# Fitting an antibody to the helices and loops of NinB

This site on the NinB protein poses a mixed chemical problem. Alanine-rich helices and aromatic side chains lie beside acidic residues and exposed backbone, so a binder must cover greasy surface without stranding the polar groups around it.

The target sequence: MSKKEKPNIVVRKTPRGLQPVSGFDAEMLLAAPIGTEFNLVSLTRRSRPQLRTYWKALNEVVKATGKWPTSEKLHDALKRACGYVEIRYNLDGSSYIATDSISFEAMNHEEFCTYMDQAMAKLAEAVGYDPLAFLEAA

The starting antibody Fv: VH: QVQLVQSGAEVKKPGASVKVSCKASGYTITSYSTNWMRQAPGQGLEWMGWILKKYGTTKYADKFQGRVTFTLDTSISTAYMELSRLRSDDTAVYYCARRPRFKLYFRYWGQGTLVTVSS VL: DVVMTQSPLSLPVTLGQPASISCRSSQSLLLFDGSTFLHWYLQKPGQSPQLLIYKVSNRFSGVPDRFSGSGSGTDFTLKISRVEAEDVGVYYCMQVLGSTSTFGQGTKLEIK

Modelled complex:
Amino acid sequence: MSKKEKPNIVVRKTPRGLQPVSGFDAEMLLAAPIGTEFNLVSLTRRSRPQLRTYWKALNEVVKATGKWPTSEKLHDALKRACGYVEIRYNLDGSSYIATDSISFEAMNHEEFCTYMDQAMAKLAEAVGYDPLAFLEAA
Amino acid sequence: QVQLVQSGAEVKKPGASVKVSCKASGYTITSYSTNWMRQAPGQGLEWMGWILKKYGTTKYADKFQGRVTFTLDTSISTAYMELSRLRSDDTAVYYCARRPRFKLYFRYWGQGTLVTVSS
Amino acid sequence: DVVMTQSPLSLPVTLGQPASISCRSSQSLLLFDGSTFLHWYLQKPGQSPQLLIYKVSNRFSGVPDRFSGSGSGTDFTLKISRVEAEDVGVYYCMQVLGSTSTFGQGTKLEIK
Repeated sequence: MSKKEKPNIVVRKTPRGLQPVSGFDAEMLLAAPIGTEFNLVSLTRRSRPQLRTYWKALNEVVKATGKWPTSEKLHDALKRACGYVEIRYNLDGSSYIATDSISFEAMNHEEFCTYMDQAMAKLAEAVGYDPLAFLEAA
Repeated sequence: QVQLVQSGAEVKKPGASVKVSCKASGYTITSYSTNWMRQAPGQGLEWMGWILKKYGTTKYADKFQGRVTFTLDTSISTAYMELSRLRSDDTAVYYCARRPRFKLYFRYWGQGTLVTVSS
Repeated sequence: DVVMTQSPLSLPVTLGQPASISCRSSQSLLLFDGSTFLHWYLQKPGQSPQLLIYKVSNRFSGVPDRFSGSGSGTDFTLKISRVEAEDVGVYYCMQVLGSTSTFGQGTKLEIK
């Protein structure tokens, strides 16, 4: 079982070399000590903007409602509600539900979109409004 | 400017059904929940539930579960509340209402629809 | 379910005098972030309800400063420092927990 890592720094290959893809990535790169070495891994999945949207929706719901202690706790609840769980067994043969082996970074685009549609519908039912309302133009 | 305009007063006999409309303007009706409340004469407000079309979800207060149905006609931006098997104690003014984005209070209210149930 | 209890249910007040309305919930409305979704509405005669106070103590835009809200946990109060004729109507507290809402019974404020 892997632990969560520090936030990845995302860069894009450009004609000028590797450039950070966002202000966050630029700040993280700038904060690293001079001489820091990084492993560079090619991203084969293109779901990062939708994953950022998902976490923003959870954070906004937690802030607006106060119903869950953290967005991470809400995330766990949504995985359970959507059936994104693993069944594990105790020594006495009883079973329990675990979500800690489910990795969204490992999902392809279609798999994540399916989860996200289900999760947003479940969350909307729980709070009575559209969790993605922040996407509307002002 | 968000506006909610409801259908006119209705008189019904016990056992009938009533369908109250709520026409929305100034926003996309599918993107916000439409809430329904009622107020019997001399009584307080009761929350009845909501419909949120974007996700195909509805919520009914326990008291009304099984008798009330919320629907929405997107083409004319209109929400509906249908209450069946009417009783005399269903006589009330019925309201639709909407929340602002990211707020948990009802800012926008329809003008109310009086439904009278009498034999 | 959360039960909201208002008192008094009827409140005759002399014009220009203060008024106070109590609202009590059957369970604490305090949330994990320290916020509380307890709102106050006024329904003037012949009108739809209108928002006065949101989240315990925040006056909605255009609401006169003679209206104030306070409280925490289970006990909440709406105060009017000097009652005016246009304040006549029924006052409701309302709580929001999850996707459901509950109104108090209402307090009918009358002049004299």

Every structure and binding outcome here is computed, and none is measured. Numbering runs sequentially along each chain rather than following an antibody scheme. Binder residues are marked heavy-chain or light-chain, and each round is compared with the baseline, the best design so far.

## Both flanks of the site

Round 1 combines heavy-chain S31→N/Y55→F with light-chain F32→M/F37→Q, and predicted affinity is about the same. Heavy-chain N31 gains a hydrogen bond to target E136, while heavy-chain F55 keeps the tyrosine's packing but loses its hydrogen bond to target D130. Light-chain M32 preserves the contacts with target G66 through P69, and light-chain Q37 trades packing for a hydrogen bond to the backbone of target A64. Gains and losses may cancel. The baseline stays.

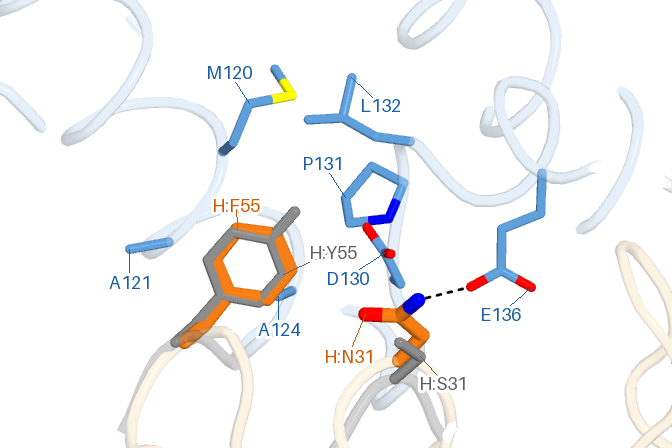
Heavy-chain Y55→F/S31→N near target M120, D130 and E136, with old side chains gray, new ones orange and target residues blue. These views use one predicted model apiece and draw its polar contacts as dashes; the text goes by what most predictions agree on, which may be fewer bonds.

## The heavy-chain loops and the target's C-terminal stretch

Round 2 tries heavy-chain R101→Y, and predicted affinity is lower. The arginine rests against target A133 and hydrogen-bonds to the backbone of target E136. A rigid ring may be a poor substitute for that flexible, positive donor, though the variant has no reliable pose to confirm this. Arginine remains.

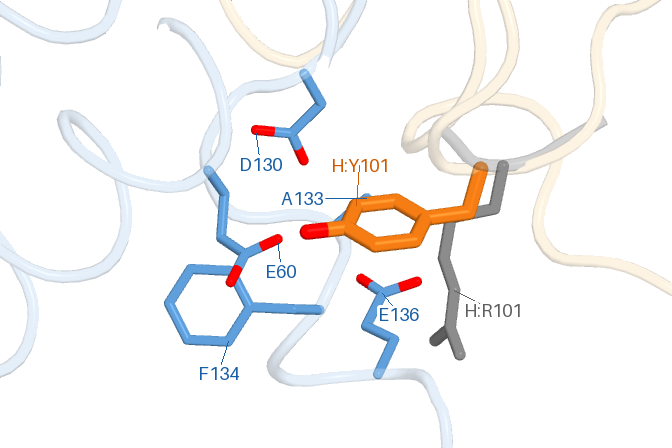
Heavy-chain R101→Y beside target A133, F134 and E136.

In round 3, heavy-chain L52→V/Y55→G/F102→M and light-chain D33→K together give far lower predicted affinity. In the baseline, heavy-chain L52 touches target Y129, heavy-chain Y55 covers target M120, A121, A124, D130 and P131, and heavy-chain F102 meets target A133 and F134. Light-chain D33 only grazes the surface near target K63. The variant cannot be placed with confidence and is dropped. Removing the tyrosine ring is a plausible cause, but any of the edits could contribute.

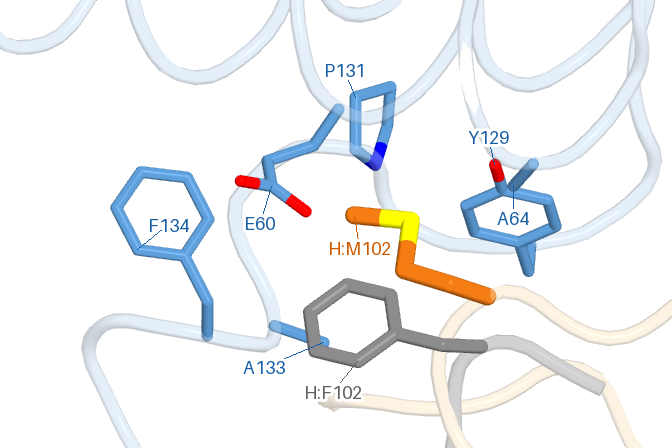
Heavy-chain F102→M among target Y129, A133 and F134.

Round 4 makes heavy-chain R101→K, and predicted affinity is higher. Lysine keeps the charge, the packing on target A133 and the bond to the backbone of target E136, and adds hydrogen bonds to the backbone of target A133 and A137. Its compact ammonium tip may fit among these carbonyls better than arginine's broad end or tyrosine's ring. Although light-chain F37 loses contact with target A64, the edit enters the baseline.

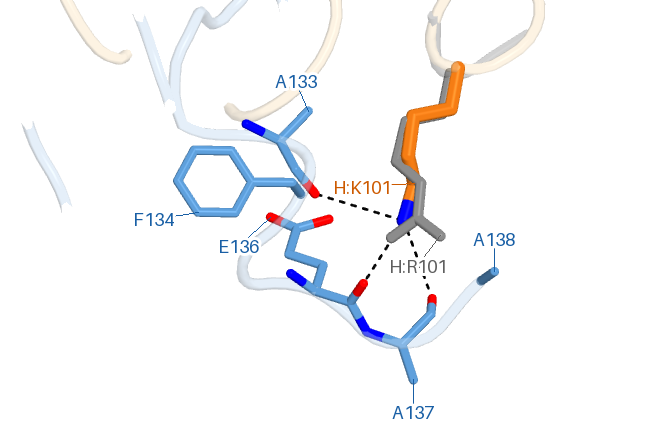
Heavy-chain R101→K with target A133, E136 and A137.

## Around target W68 and E125

Light-chain G98→L, in round 5, leaves predicted affinity essentially unchanged. Glycine hardly reaches the target, whereas leucine lies against target K67 and W68, and light-chain S99 picks up a hydrogen bond to the backbone of target A126. The extra contact brings no clear benefit, so the baseline keeps glycine.

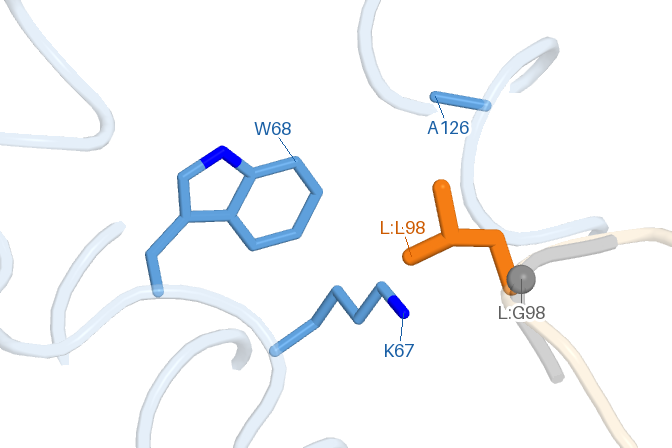
Light-chain G98→L near target K67, W68 and A126.

With heavy-chain T57→Y in round 6, predicted affinity is much lower. Threonine only brushes target A121 and E125, while tyrosine packs against both, so the contacts alone do not explain the loss. One possibility is that the ring shields the glutamate from water without balancing its charge. The edit is discarded.

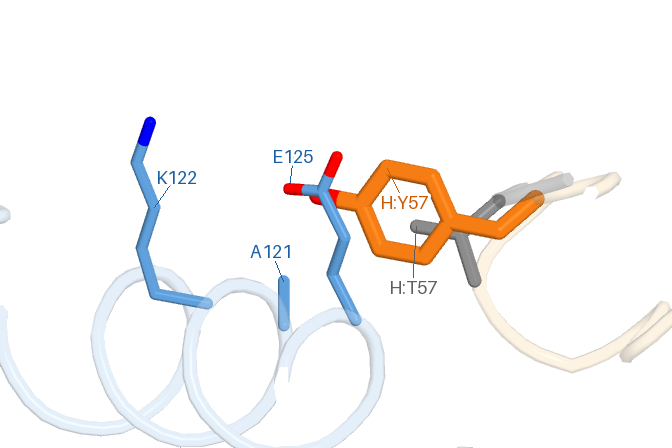
Heavy-chain T57→Y beside target A121, K122 and E125.

## The light chain at target A64 and T65

Round 7 introduces light-chain F37→N, and predicted affinity comes out higher. Phenylalanine leans on target T65, whereas asparagine makes only glancing contact with target A64 and T65. Light-chain S99 also loses its packing on target A126. These contacts do not account for the gain, though a small polar group may suit the exposed backbone at this helix end. Asparagine is carried forward.

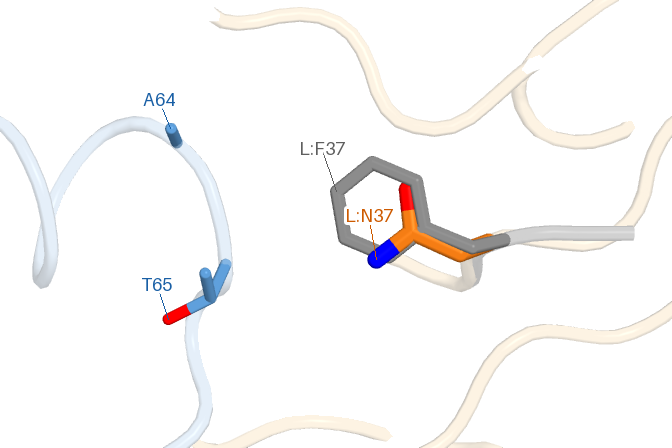
Light-chain F37→N next to target A64 and T65.

## The heavy-chain face from target D130 to A138

Round 8 brings heavy-chain L52→P/K54→I/Y55→R/F102→E, and predicted affinity is far lower. The edits remove the lysine that forms a salt bridge with target D130 and the tyrosine that hydrogen-bonds to it. They also put proline where leucine meets target Y129, and a charge where phenylalanine meets nonpolar target A133 and F134. Each could hurt, but none is isolated and no dependable pose emerges. The baseline stands.

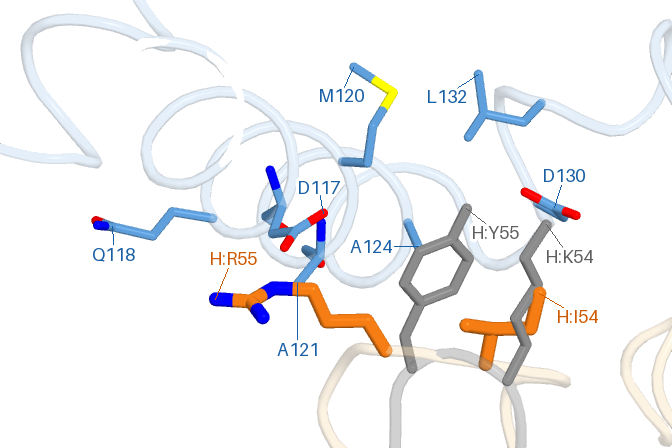
Heavy-chain Y55→R/K54→I, laid onto the earlier design's pose, near target M120, A124 and D130.

For round 9 the edit is heavy-chain Y32→F, and predicted affinity holds roughly level. The tyrosine hydrogen-bonds to target E136 in the starting design but scarcely touches it in this baseline, and phenylalanine only skims target A138. The hydroxyl appears to matter little here. The edit is not adopted.

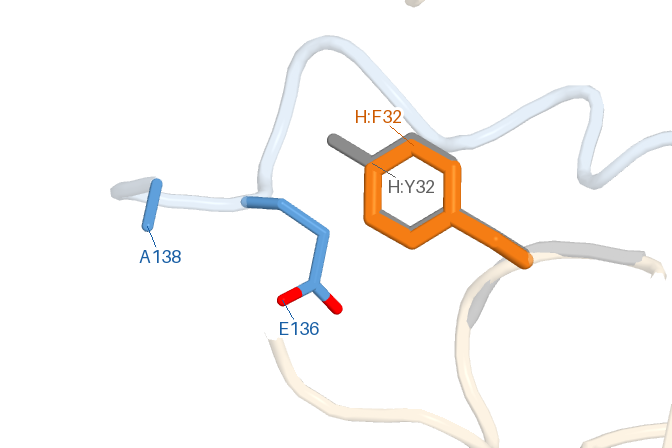
Heavy-chain Y32→F with target E136 and A138.

Round 10 tests heavy-chain F102→L, with little change in predicted affinity. Leucine gives up contact with target A133 but still presses on target F134, suggesting that a nonpolar side chain can serve here without being aromatic. The baseline retains phenylalanine.

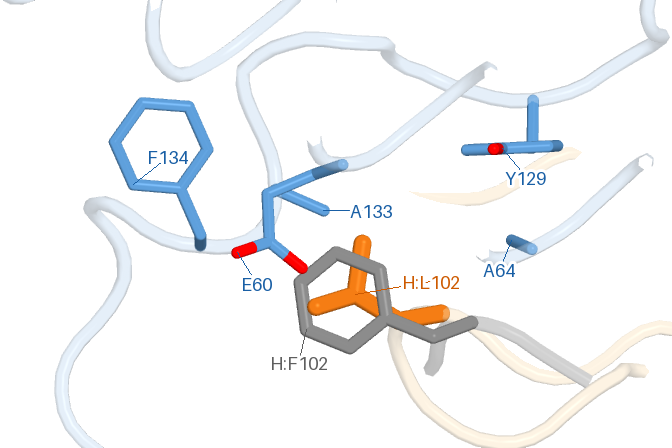
Heavy-chain F102→L near target Y129, A133 and F134.

## The light chain at target E125 to V127

In round 11, light-chain S99→Y makes predicted affinity far lower. Serine hydrogen-bonds to the backbone of target E125, pairs its own backbone with that of target A126, and nestles against target V127. Tyrosine loses all of this, probably because it is too bulky for so close an approach. New packing by heavy-chain T57 on target E125 and heavy-chain F102 on target E60 does not compensate, and serine stays.

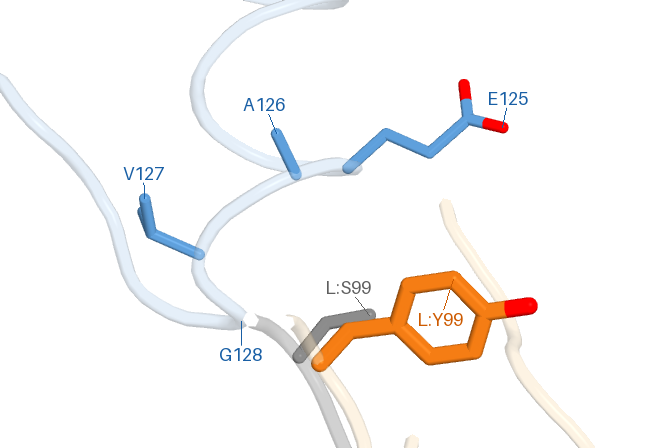
Light-chain S99→Y beside target E125, A126 and V127.

Round 12 tries light-chain S99→H, and predicted affinity is lower. Histidine keeps the backbone pairing with target A126 and packs against that residue, but loses the bond to target E125 and the contact with target V127. Heavy-chain F102 again reaches target E60. The surviving backbone bond may explain why histidine costs less than tyrosine. The baseline is unchanged.

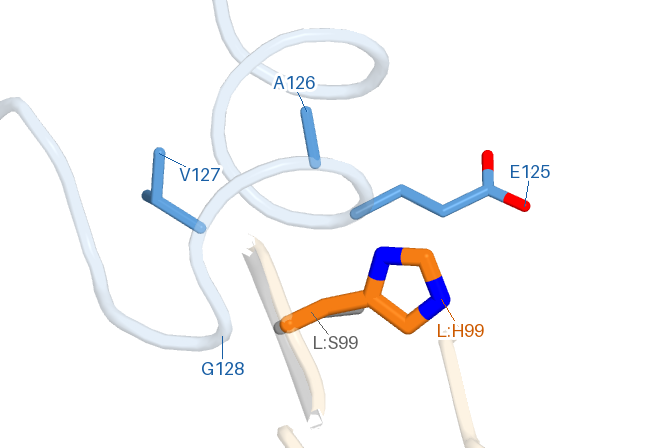
Light-chain S99→H alongside target E125 through G128.

## The rim of the interface

Round 13 joins heavy-chain Y32→F/T57→K/P100→D with light-chain G98→L, and predicted affinity is higher. Heavy-chain K57 forms a salt bridge with target E125, which threonine hardly reaches. Heavy-chain F32 settles against target E136 and light-chain L98 against target K67 and W68, both replacing marginal contacts. Heavy-chain position 100 has no consistent target contact before or after.

Elsewhere, heavy-chain S31 gains packing on target E136, heavy-chain L52 reaches target D130, and heavy-chain R98 bonds to the backbone of target A138, while heavy-chain F102 leaves target A133. The salt bridge is an appealing explanation, since the phenylalanine and leucine edits are each neutral alone. Still, the aspartate could reshape its loop, or the edits could cooperate. All four join the baseline.

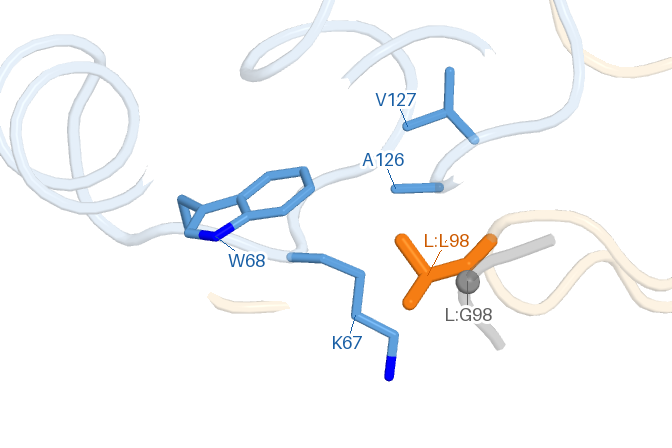
Light-chain G98→L with target K67, W68, A126 and V127.

## The helix face at target M120 to A124

Round 14 makes heavy-chain Y55→N, and predicted affinity is much lower. Tyrosine spreads across target M120, A121 and A124 and hydrogen-bonds to target D130. Asparagine is probably too short and polar to cover that patch, although the variant yields no trustworthy pose. Tyrosine is kept.

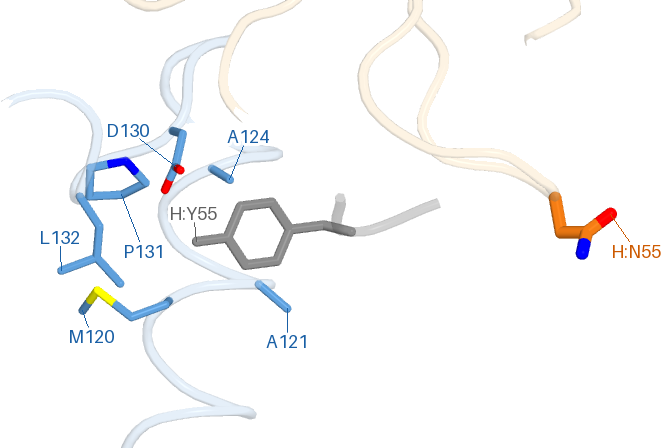
Heavy-chain Y55→N, laid onto the earlier design's pose, near target M120, A121, A124 and D130.

## The whole interface

The best design is the one from round 13, carrying heavy-chain Y32→F/T57→K/P100→D/R101→K and light-chain F37→N/G98→L. Its predicted affinity is far higher than the starting design's, and its interface is modelled with moderate confidence.

Its sequence: VH: QVQLVQSGAEVKKPGASVKVSCKASGYTITSFSTNWMRQAPGQGLEWMGWILKKYGKTKYADKFQGRVTFTLDTSISTAYMELSRLRSDDTAVYYCARRDKFKLYFRYWGQGTLVTVSS VL: DVVMTQSPLSLPVTLGQPASISCRSSQSLLLFDGSTNLHWYLQKPGQSPQLLIYKVSNRFSGVPDRFSGSGSGTDFTLKISRVEAEDVGVYYCMQVLLSTSTFGQGTKLEIK

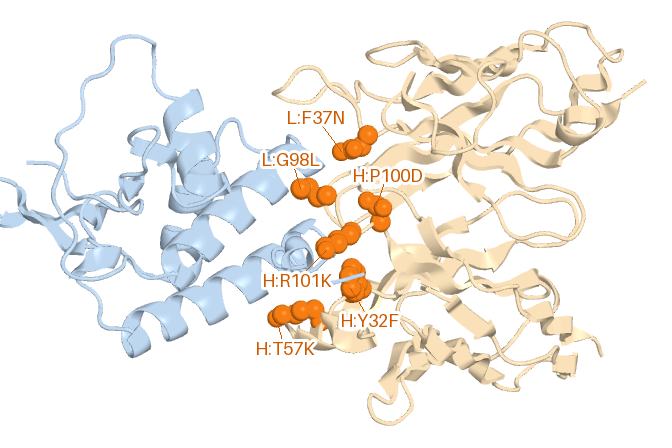
The whole final complex, with the target pale blue, the binder pale orange and side chains that differ from the start as orange spheres.

The predictions favor an aromatic ring at heavy-chain 55, covering the helix around target A121. Phenylalanine is tolerated within a combination, whereas every variant lacking the ring fares far worse. At heavy-chain 102, either phenylalanine or leucine serves against target F134. Heavy-chain L104 and light-chain F32 supply further packing, around target T65 and W68 respectively.

Around this core, the favored design places lysines at heavy-chain 54 and 57, facing target D130 and E125, and at heavy-chain 101, facing the backbone of target E136. Only the last is supported by an isolated edit. On the light chain, the predictions favor small polar residues near target backbone: serine at position 99 beside target A126, and asparagine at position 37, which hydrogen-bonds to target A64 in the final model.

They disfavor tyrosine at heavy-chain 57 or 101 and bulky rings at light-chain 99. On this surface, matching the local chemistry appears to count for more than adding contact.